# Mutating a helical minibinder against SecA

A tryptophan in one of the target's helices marked the site studied here, alongside tyrosines, aliphatic side chains and an acidic chain end. The target was a sequence from the preprotein translocase subunit SecA of Bacteroidota, possibly a single domain. No binder was made or assayed; all structures and binding effects were computed.

Target: MLENSCYCCSGKAFEICCQPFLRGNRTPLIPEELMRSRYTAYVLANVDYLLETTLPSKRELYSRREIERWAKNSHWQKLEIIETEENIVMFKAYYRDKKLRPFVHYERSVFEQQEGKWYYADGTIIE

Starting binder: QMTKLEKLIKKWKRLQRLYKKRAKDVGDDYYSSSDYGFVGLYLTATLKEIKKEKKKEKKKKKKKQ

This is the structural model for those sequences.
């Protein structure tokens, strides 16, 4: 049993899963790695990482304060990768709000590669 | 074929419906319930993108005149 299991629910230790990406020691090589690291960034309220991994042309659409508030006010429970295909990741994020009410965020995320790096570009919420 | 602006407005309208549904499902006041996770974040981001795209279309119209 791994003591420091990664927040992204990969089954790997944090230190060999998302931590190297969050520290900047490694760059995600595929969209799934980026998605897992971005989920972990929400859990840790690492707003810098979320903005740095968002497509540069779209970063201005997001408020640091708003991202931080969402990340901190949520009790993140589980990430489930549903499907991956080339530049698409479908996932479910399970969380509870401030009042402990349960939610499932189901999303089809589109990633884009620029200058050899993957970025989050767009997302469609699935009902 | 839809323009970029038309696609964004469609996305924004869908996010509004999801926002309202979530507020209704949990019994929250619609106006005070901006904190519905990714729905709220994406709603705000999409509205900003719509405003940015409208500015682009206005500039393009002025240059054609």
């Amino acid at each position: 049993m791994l003591e420091n299991s990664c927040y992204c629910c990969s089954g790997k230790a944090f230190e060999i899963c998302c931590q190297p990406f969050l520290r900047g020691n490694r760059t995600p090589l595929i969209p799934e790695e980026l998605m897992r690291s971005r989920y972990t960034a929400y859990v840790l309220a690492n707003v810098d990482y979320l903005l740095e991994t968002t497509l540069p042309s779209k970063r201005e659409l997001y408020s640091r304060r708003e991202i931080e508030r969402w990340a901190k006010n949520s009790h993140w429970q589980k990430l489930e990768i549903i499907e991956t295909e080339e530049n698409i990741v479908m996932f479910k994020a399970y969380y509870r709000d401030k009042k402990l009410r349960p939610f499932v965020h189901y999303e089809r995320s589109v990633f884009e590669q620029q200058e050899g790096k993957w970025y989050y570009a767009d997302g469609t919420i699935i009902e | 074929q839809m323009t970029k602006l038309e696609k964004l407005i469609k996305k924004w309208k869908r996010l509004q419906r999801l926002y309202k549904k979530r507020a209704k499902d949990v019994g929250d006041d619609y106006y005070s319930s901006s904190d519905y996770g990714f729905v709220g974040l994406y709603l705000t981001a999409t509205l900003k993108e719509i405003k940015k795209e409208k500015k682009k279309e206005k500039k393009k119209k002025k240059k054609k005149q």

The 65-residue binder used two helices joined by a loop. Its first helix ran past target D122, I125, E127 and F103, and its loop reached target K99 and R101. In the second helix, binder F38 rested against target Y42, W76 and H105, binder Y42 hydrogen-bonded to target E107 and Y120, and later residues covered target L61 and Y62. All mutations below were in the binder.

## 1. Positions 36, 37, 45 and 49

The first mutant combined Y to E at position 36, G to E at 37, A to V at 45 and E to A at 49. The predicted verdict was a severely impaired binder. The new valine kept alanine's contacts with target L61 and Y62, but the shortened side chain at 49 hardly reached L61. Neither loop glutamate found a firm partner. These modest changes did not explain so large a loss.

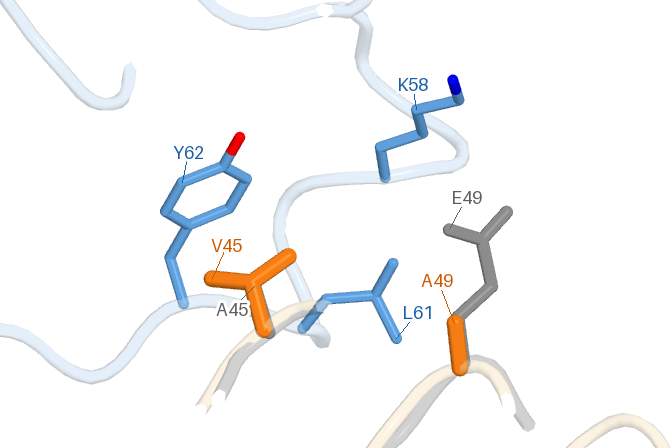
A to V at 45 and E to A at 49 near target K58, L61 and Y62, with old side chains gray, new ones orange and target residues blue. The close-ups each come from a single predicted structure, whose polar contacts are dashed; the text follows the consensus of the predictions, so the two can differ.

## 2. Positions 14, 35, 37 and 49

With R to K at position 14, D to W at 35, G to V at 37 and E to D at 49, predicted recognition was far poorer. The tryptophan reached target F103 and the valine target W70, but the binder shifted and its R22 lost a hydrogen bond to target Y95. Lysine, though still positive, reproduced neither arginine's salt bridge to target E127 nor its bond to the I125 backbone.

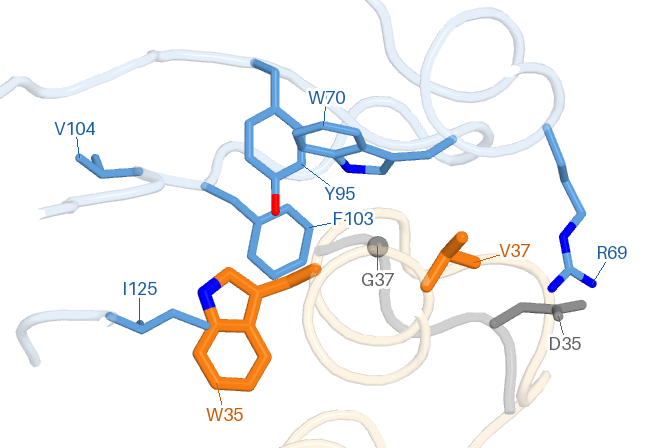
D to W at 35 and G to V at 37 near target W70 and F103, with the old binder laid onto the new pose.

## 3. Positions 15, 26, 37 and 41

Next to the starting design, a mutant with L to V at position 15, V to D at 26, G to I at 37 and L to I at 41 was predicted to bind far worse. It could not be placed reliably on the target. Putting a charge where valine had lain against target F103 may have contributed, but no mutation was isolated.

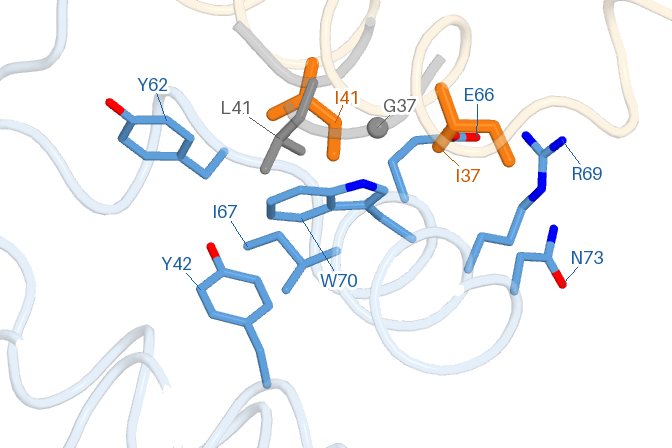
L to I at 41 and G to I at 37 near target Y62, I67 and W70.

## 4. Positions 17, 18, 22 and 36

For R to L at position 17, L to Y at 18, R to Y at 22 and Y to S at 36, the computed verdict was reduced binding. The tyrosines preserved packing on target I125, E127 and F103. However, position 22 lost its hydrogen bond to target Y95, and both 17 and the unmutated R14 lost salt bridges to target E127, probably leaving the acidic chain end poorly matched.

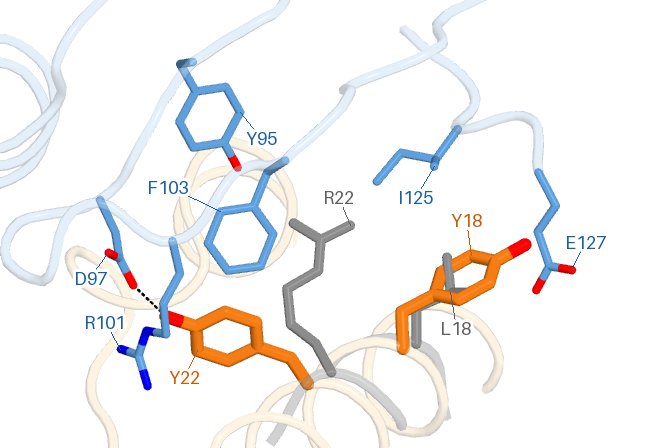
L to Y at 18 and R to Y at 22 near target F103, I125 and E127.

## 5. Positions 14, 18, 35 and 39

The binder received R to W at position 14, L to M at 18, D to A at 35 and V to P at 39. The predicted outcome was a steep decline. Tryptophan lay against target I125 and E127 without arginine's polar bonds, and methionine retained only I125. Proline loosened the contact of position 39 with I125 and, lacking a backbone NH, may have altered the start of the second helix.

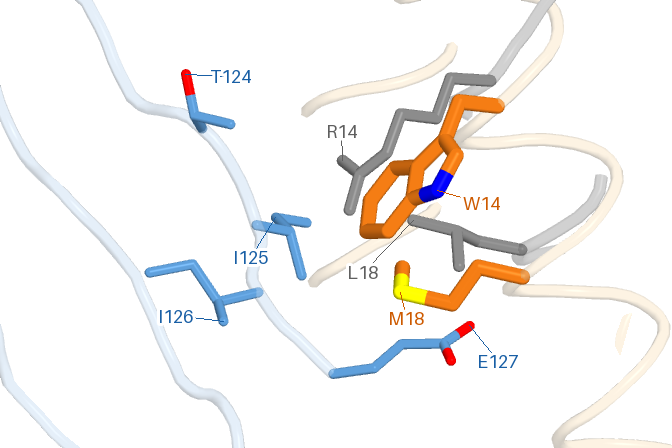
R to W at 14 and L to M at 18 near target I125 and E127.

## 6. Positions 22, 26, 36 and 41

R to W at position 22, V to L at 26, Y to F at 36 and L to V at 41 reduced modelled target engagement. Packing largely survived, with new contacts from 36 to target D97 and from 41 to target E66. The evident loss was the hydrogen bond from 22 to target Y95, which the added packing apparently did not offset.

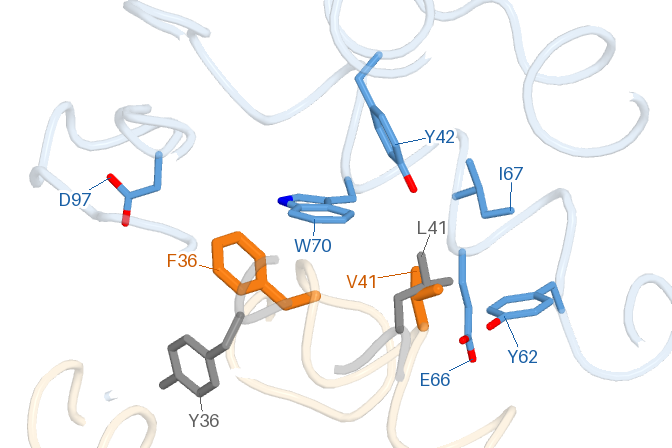
L to V at 41 and Y to F at 36 near target Y62, E66, I67 and D97.

## 7. Positions 28, 35, 37 and 48

This mutant carried D to E at position 28, D to L at 35, G to Y at 37 and K to M at 48. It was predicted to be a much weaker binder. Tyrosine settled against target R69, W70 and N73, but the binder moved. Position 28 lost its salt bridges to target K99 and R101, binder R14 and R22 lost their links to target E127, Y95 and F103, and methionine only grazed target L61.

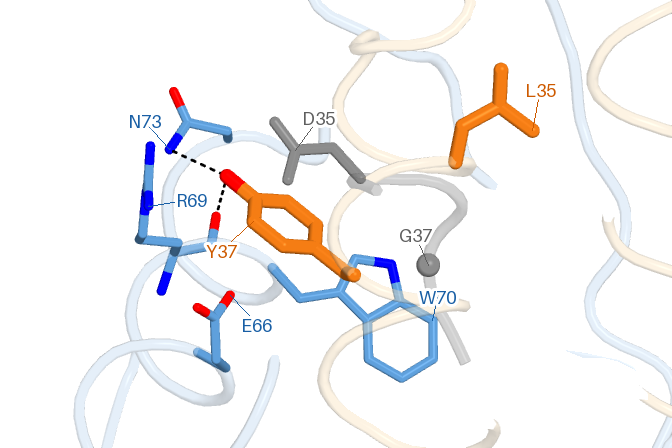
G to Y at 37 and D to L at 35 near target R69, W70 and N73, with the old binder laid onto the new pose.

## 8. Positions 11, 22, 35 and 41

With K to I at position 11, R to V at 22, D to N at 35 and L to N at 41, computed recognition was much poorer. No dependable pose emerged. Isoleucine could not supply lysine's bonds to target D122 and the G123 backbone, and polar asparagine probably suited target Y62 and I67 less well than leucine had.

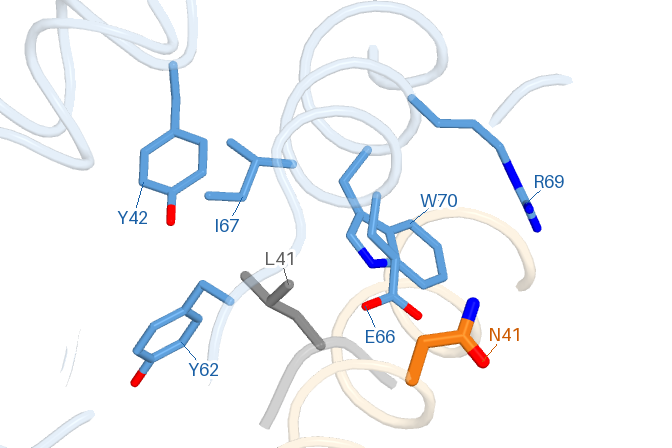
L to N at 41 near target Y62 and I67, with the mutant laid onto the earlier pose.

## 9. Positions 14, 17, 41 and 49

Compared with the best design so far, R to E at position 14, R to Q at 17, L to N at 41 and E to D at 49 gave weaker predicted binding. Neither replacement for arginine paired with target E127, and asparagine gave up the packing on target Y62 and I67. The binder shifted, gaining loop contacts with target K99 and S74 that apparently did not compensate.

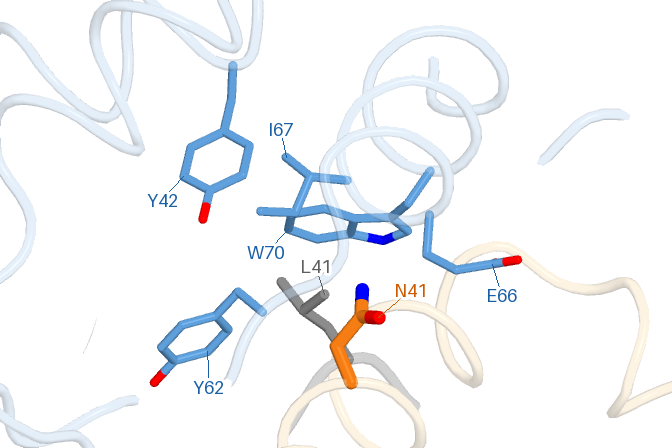
L to N at 41 near target Y62, E66, I67 and W70.

## 10. Positions 11, 28, 36 and 49

The predicted verdict on K to Y at position 11, D to W at 28, Y to D at 36 and E to Y at 49 was greatly reduced binding. The complex was too uncertain for contacts to be assigned. Neutral rings had replaced the charged partners of target D122, K99 and R101, a plausible cause.

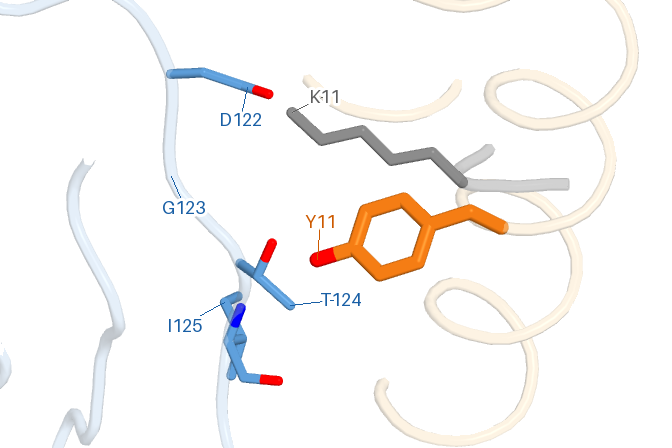
K to Y at 11 near target D122 and G123, with the mutant laid onto the earlier pose.

## 11. Positions 28, 37, 40 and 42

The mutations were D to E at position 28, G to M at 37, G to I at 40 and Y to R at 42. Predicted binding was about unchanged. Arginine kept tyrosine's hydrogen bond to target Y120 and formed a salt bridge with target E107. Methionine covered target R69, W70 and N73, and binder D29 took over from 28 at target K99 and R101. These gains may have balanced the bonds to target E127 and Y95 that were lost as the pose shifted. The starting design was retained.

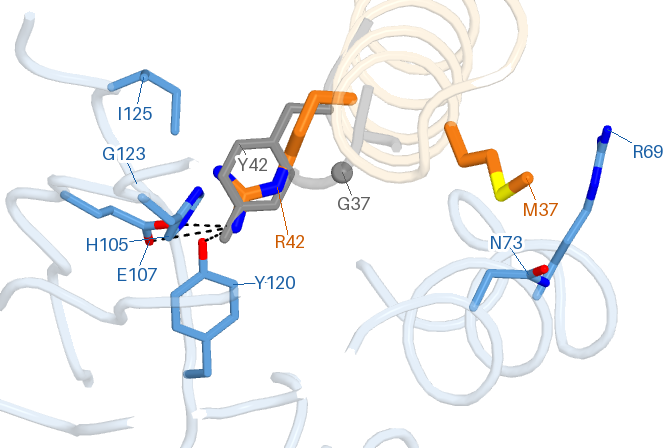
Y to R at 42 and G to M at 37 near target R69, N73, E107 and Y120.

## 12. Positions 17, 22, 28 and 38

R to H at position 17, R to H at 22, D to N at 28 and F to Y at 38 lowered computed target engagement. The shorter or neutral replacements lost bonds to target E127, Y95, K99 and R101, although binder K21 picked up E127. Tyrosine at 38 kept target H105 but exchanged target Y42 and W76 for W70, Y95 and I125, suggesting a different seating of the ring.

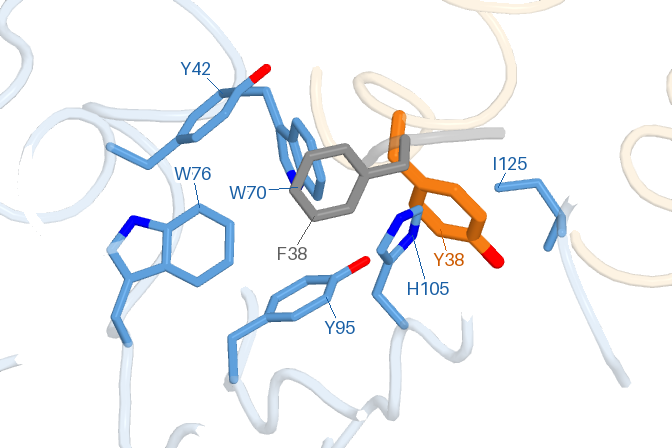
F to Y at 38 near target Y42, W70, W76 and H105.

## 13. Positions 17, 36, 39 and 49

R to M at position 17, Y to R at 36, V to Q at 39 and E to M at 49 yielded a greatly impaired binder in the prediction. Positions 39 and 49 still met target I125 and L61, though 39 now offered a polar group to a nonpolar partner. Position 17 lost its salt bridge to target E127, and binder L41 left target Y62. The contacts only partly explained the drop.

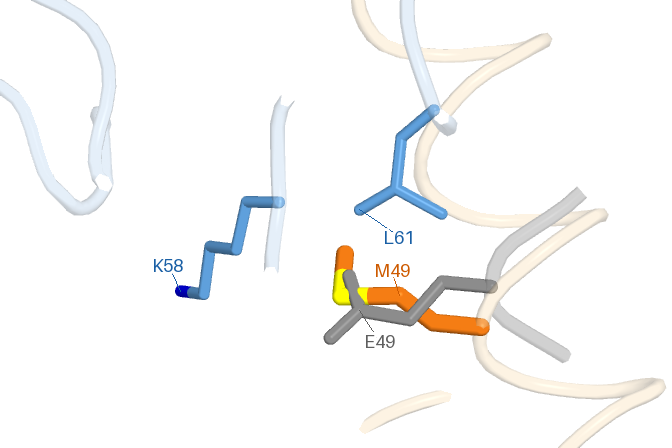
E to M at 49 near target K58 and L61.

## 14. Positions 31, 34, 38 and 41

With Y to K at position 31, S to A at 34, F to W at 38 and L to I at 41, predicted recognition was better. Tryptophan kept phenylalanine's partners, extended to target W70 and A93, and hydrogen-bonded to target Y42. Its larger ring and NH group seemed well suited to this aromatic patch. Isoleucine added target E66 and W70, alanine packed against E66, and lysine made no lasting contact. No mutation could be credited alone, and all were carried forward in the new best design so far.

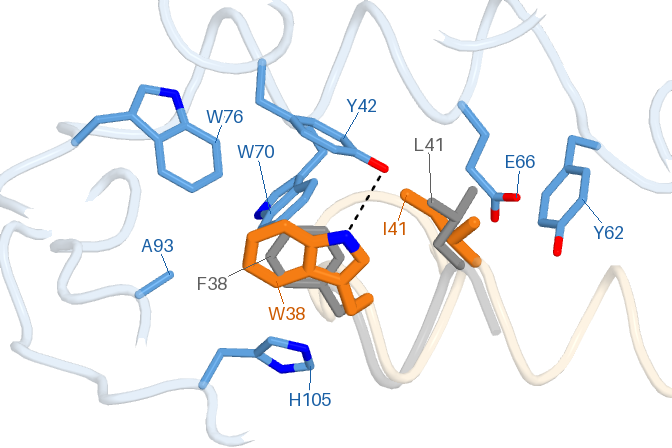
F to W at 38 and L to I at 41 near target Y42, Y62, W70, W76 and H105.

## 15. Positions 14, 22, 26 and 45

Next to that design, R to S at position 14, R to Q at 22, V to L at 26 and A to L at 45 gave far worse predicted binding. The leucines maintained or extended their packing. Serine, however, lost arginine's bonds to target I125 and E127, and glutamine lost target Y95 and scarcely met F103, probably loosening the first helix.

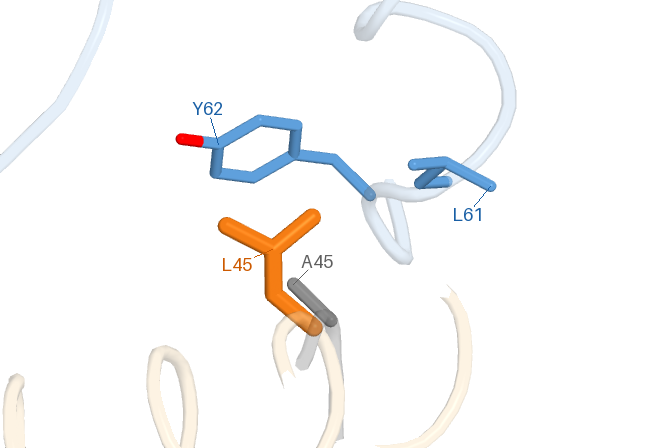
A to L at 45 near target L61 and Y62.

## 16. Positions 21, 30, 33 and 52

For K to R at position 21, Y to P at 30, S to P at 33 and K to L at 52, the computed verdict was improved binding. Arginine turned a glancing contact with target E127 into a salt bridge. The prolines gave up hydrogen bonds to target D97 and E66 but may have stiffened the loop; nearby, binder V26 gained a backbone hydrogen bond to target R101, and binder D28 paired with target K99. Leucine forfeited a salt bridge to target E60. The whole set was adopted, its separate effects unknown.

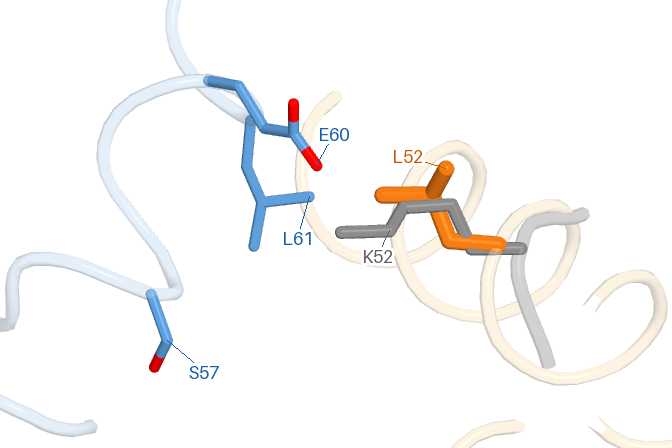
K to L at 52 near target E60 and L61.

## 17. Positions 34, 38, 41 and 64

The changes were A to S at position 34, W to F at 38, I to L at 41 and K to N at 64. Predicted binding declined. Restoring the starting residues removed packing from 34 to target E66 and from 41 to target W70, while 38 lost target A93, Y95 and the hydrogen bond to target Y42. Since 64 had no steady contact, the result supported A34, W38 and I41 as a group.

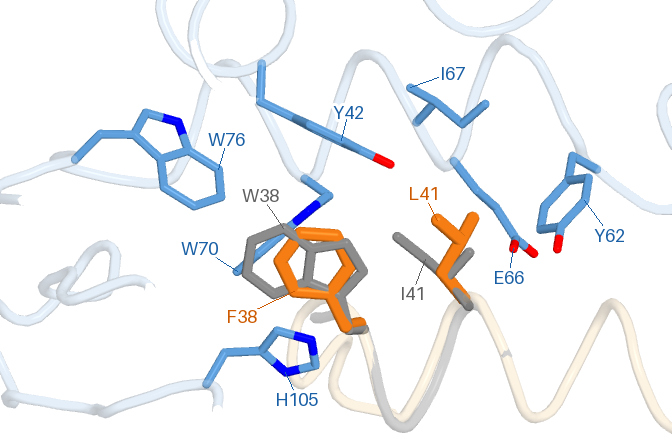
W to F at 38 and I to L at 41 near target Y42, I67, W70 and W76.

## 18. Positions 37, 38, 41 and 49

G to Y at position 37, W to Y at 38, I to V at 41 and E to W at 49 sharply reduced modelled target engagement. No trustworthy complex was obtained. Shrinking both 38 and 41 while adding a ring at 37 may have spoiled the fit around target W70.

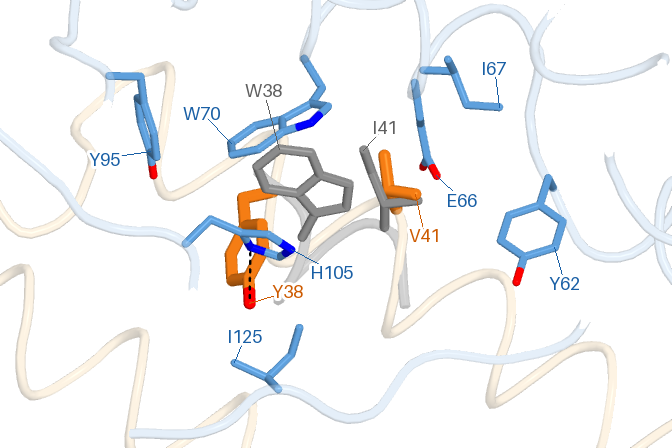
W to Y at 38 and I to V at 41 near target I67, W70, Y95 and H105.

## 19. Positions 14, 34, 45 and 48

This mutant had R to H at position 14, A to I at 34, A to M at 45 and K to A at 48. The predicted verdict was a badly impaired binder. Histidine kept the bond to the target I125 backbone but not the salt bridge to E127. Isoleucine left target E66, and alanine barely reached target L61, although methionine still packed there. Binder V26 and D28 also lost links to target R101, F103 and K99.

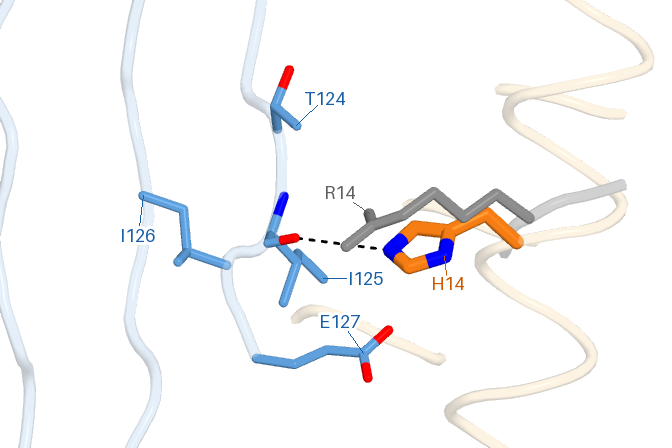
R to H at 14 near target I125 and E127.

## What the predictions favored

The best design overall was mutant 16, which also carried the mutations of mutant 14. It was predicted to bind better than the start, with a confidently modelled interface.

Final binder: QMTKLEKLIKKWKRLQRLYKRRAKDVGDDPKSPADYGWVGIYLTATLKEIKLEKKKEKKKKKKKQ

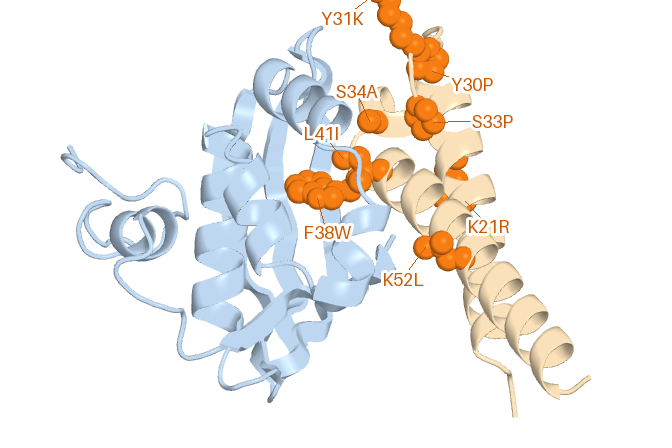
The final complex, with the target pale blue, the binder pale orange and side chains differing from the start as orange spheres.

Because mutations always came in groups, preferences at single positions remained inferences. At the center, the predictions favored tryptophan at binder position 38, among target Y42, W70, W76 and H105, together with isoleucine at 41 and alanine at 34. Binder position 42 suited a long hydrogen-bonding side chain facing target E107 and Y120: tyrosine, or possibly arginine. Nonpolar binder L18 and V39 covered target I125, while small A45, with long K48 and E49, covered target L61.

Around this core, the predictions favored complementary charges: binder K11 for target D122, binder R14 and R21 for target E127, and binder D28 for target K99 and R101. Binder R22 and V26 lay against target F103.

The changes to avoid, judging from the mutants that contained them, were replacing R14 or R22, putting polar residues at 39 or 41, and enlarging A45. Glycine was the safest choice at 37, where only the methionine mutant held level. Extra packing generally did not make up for lost salt bridges and hydrogen bonds along the first helix.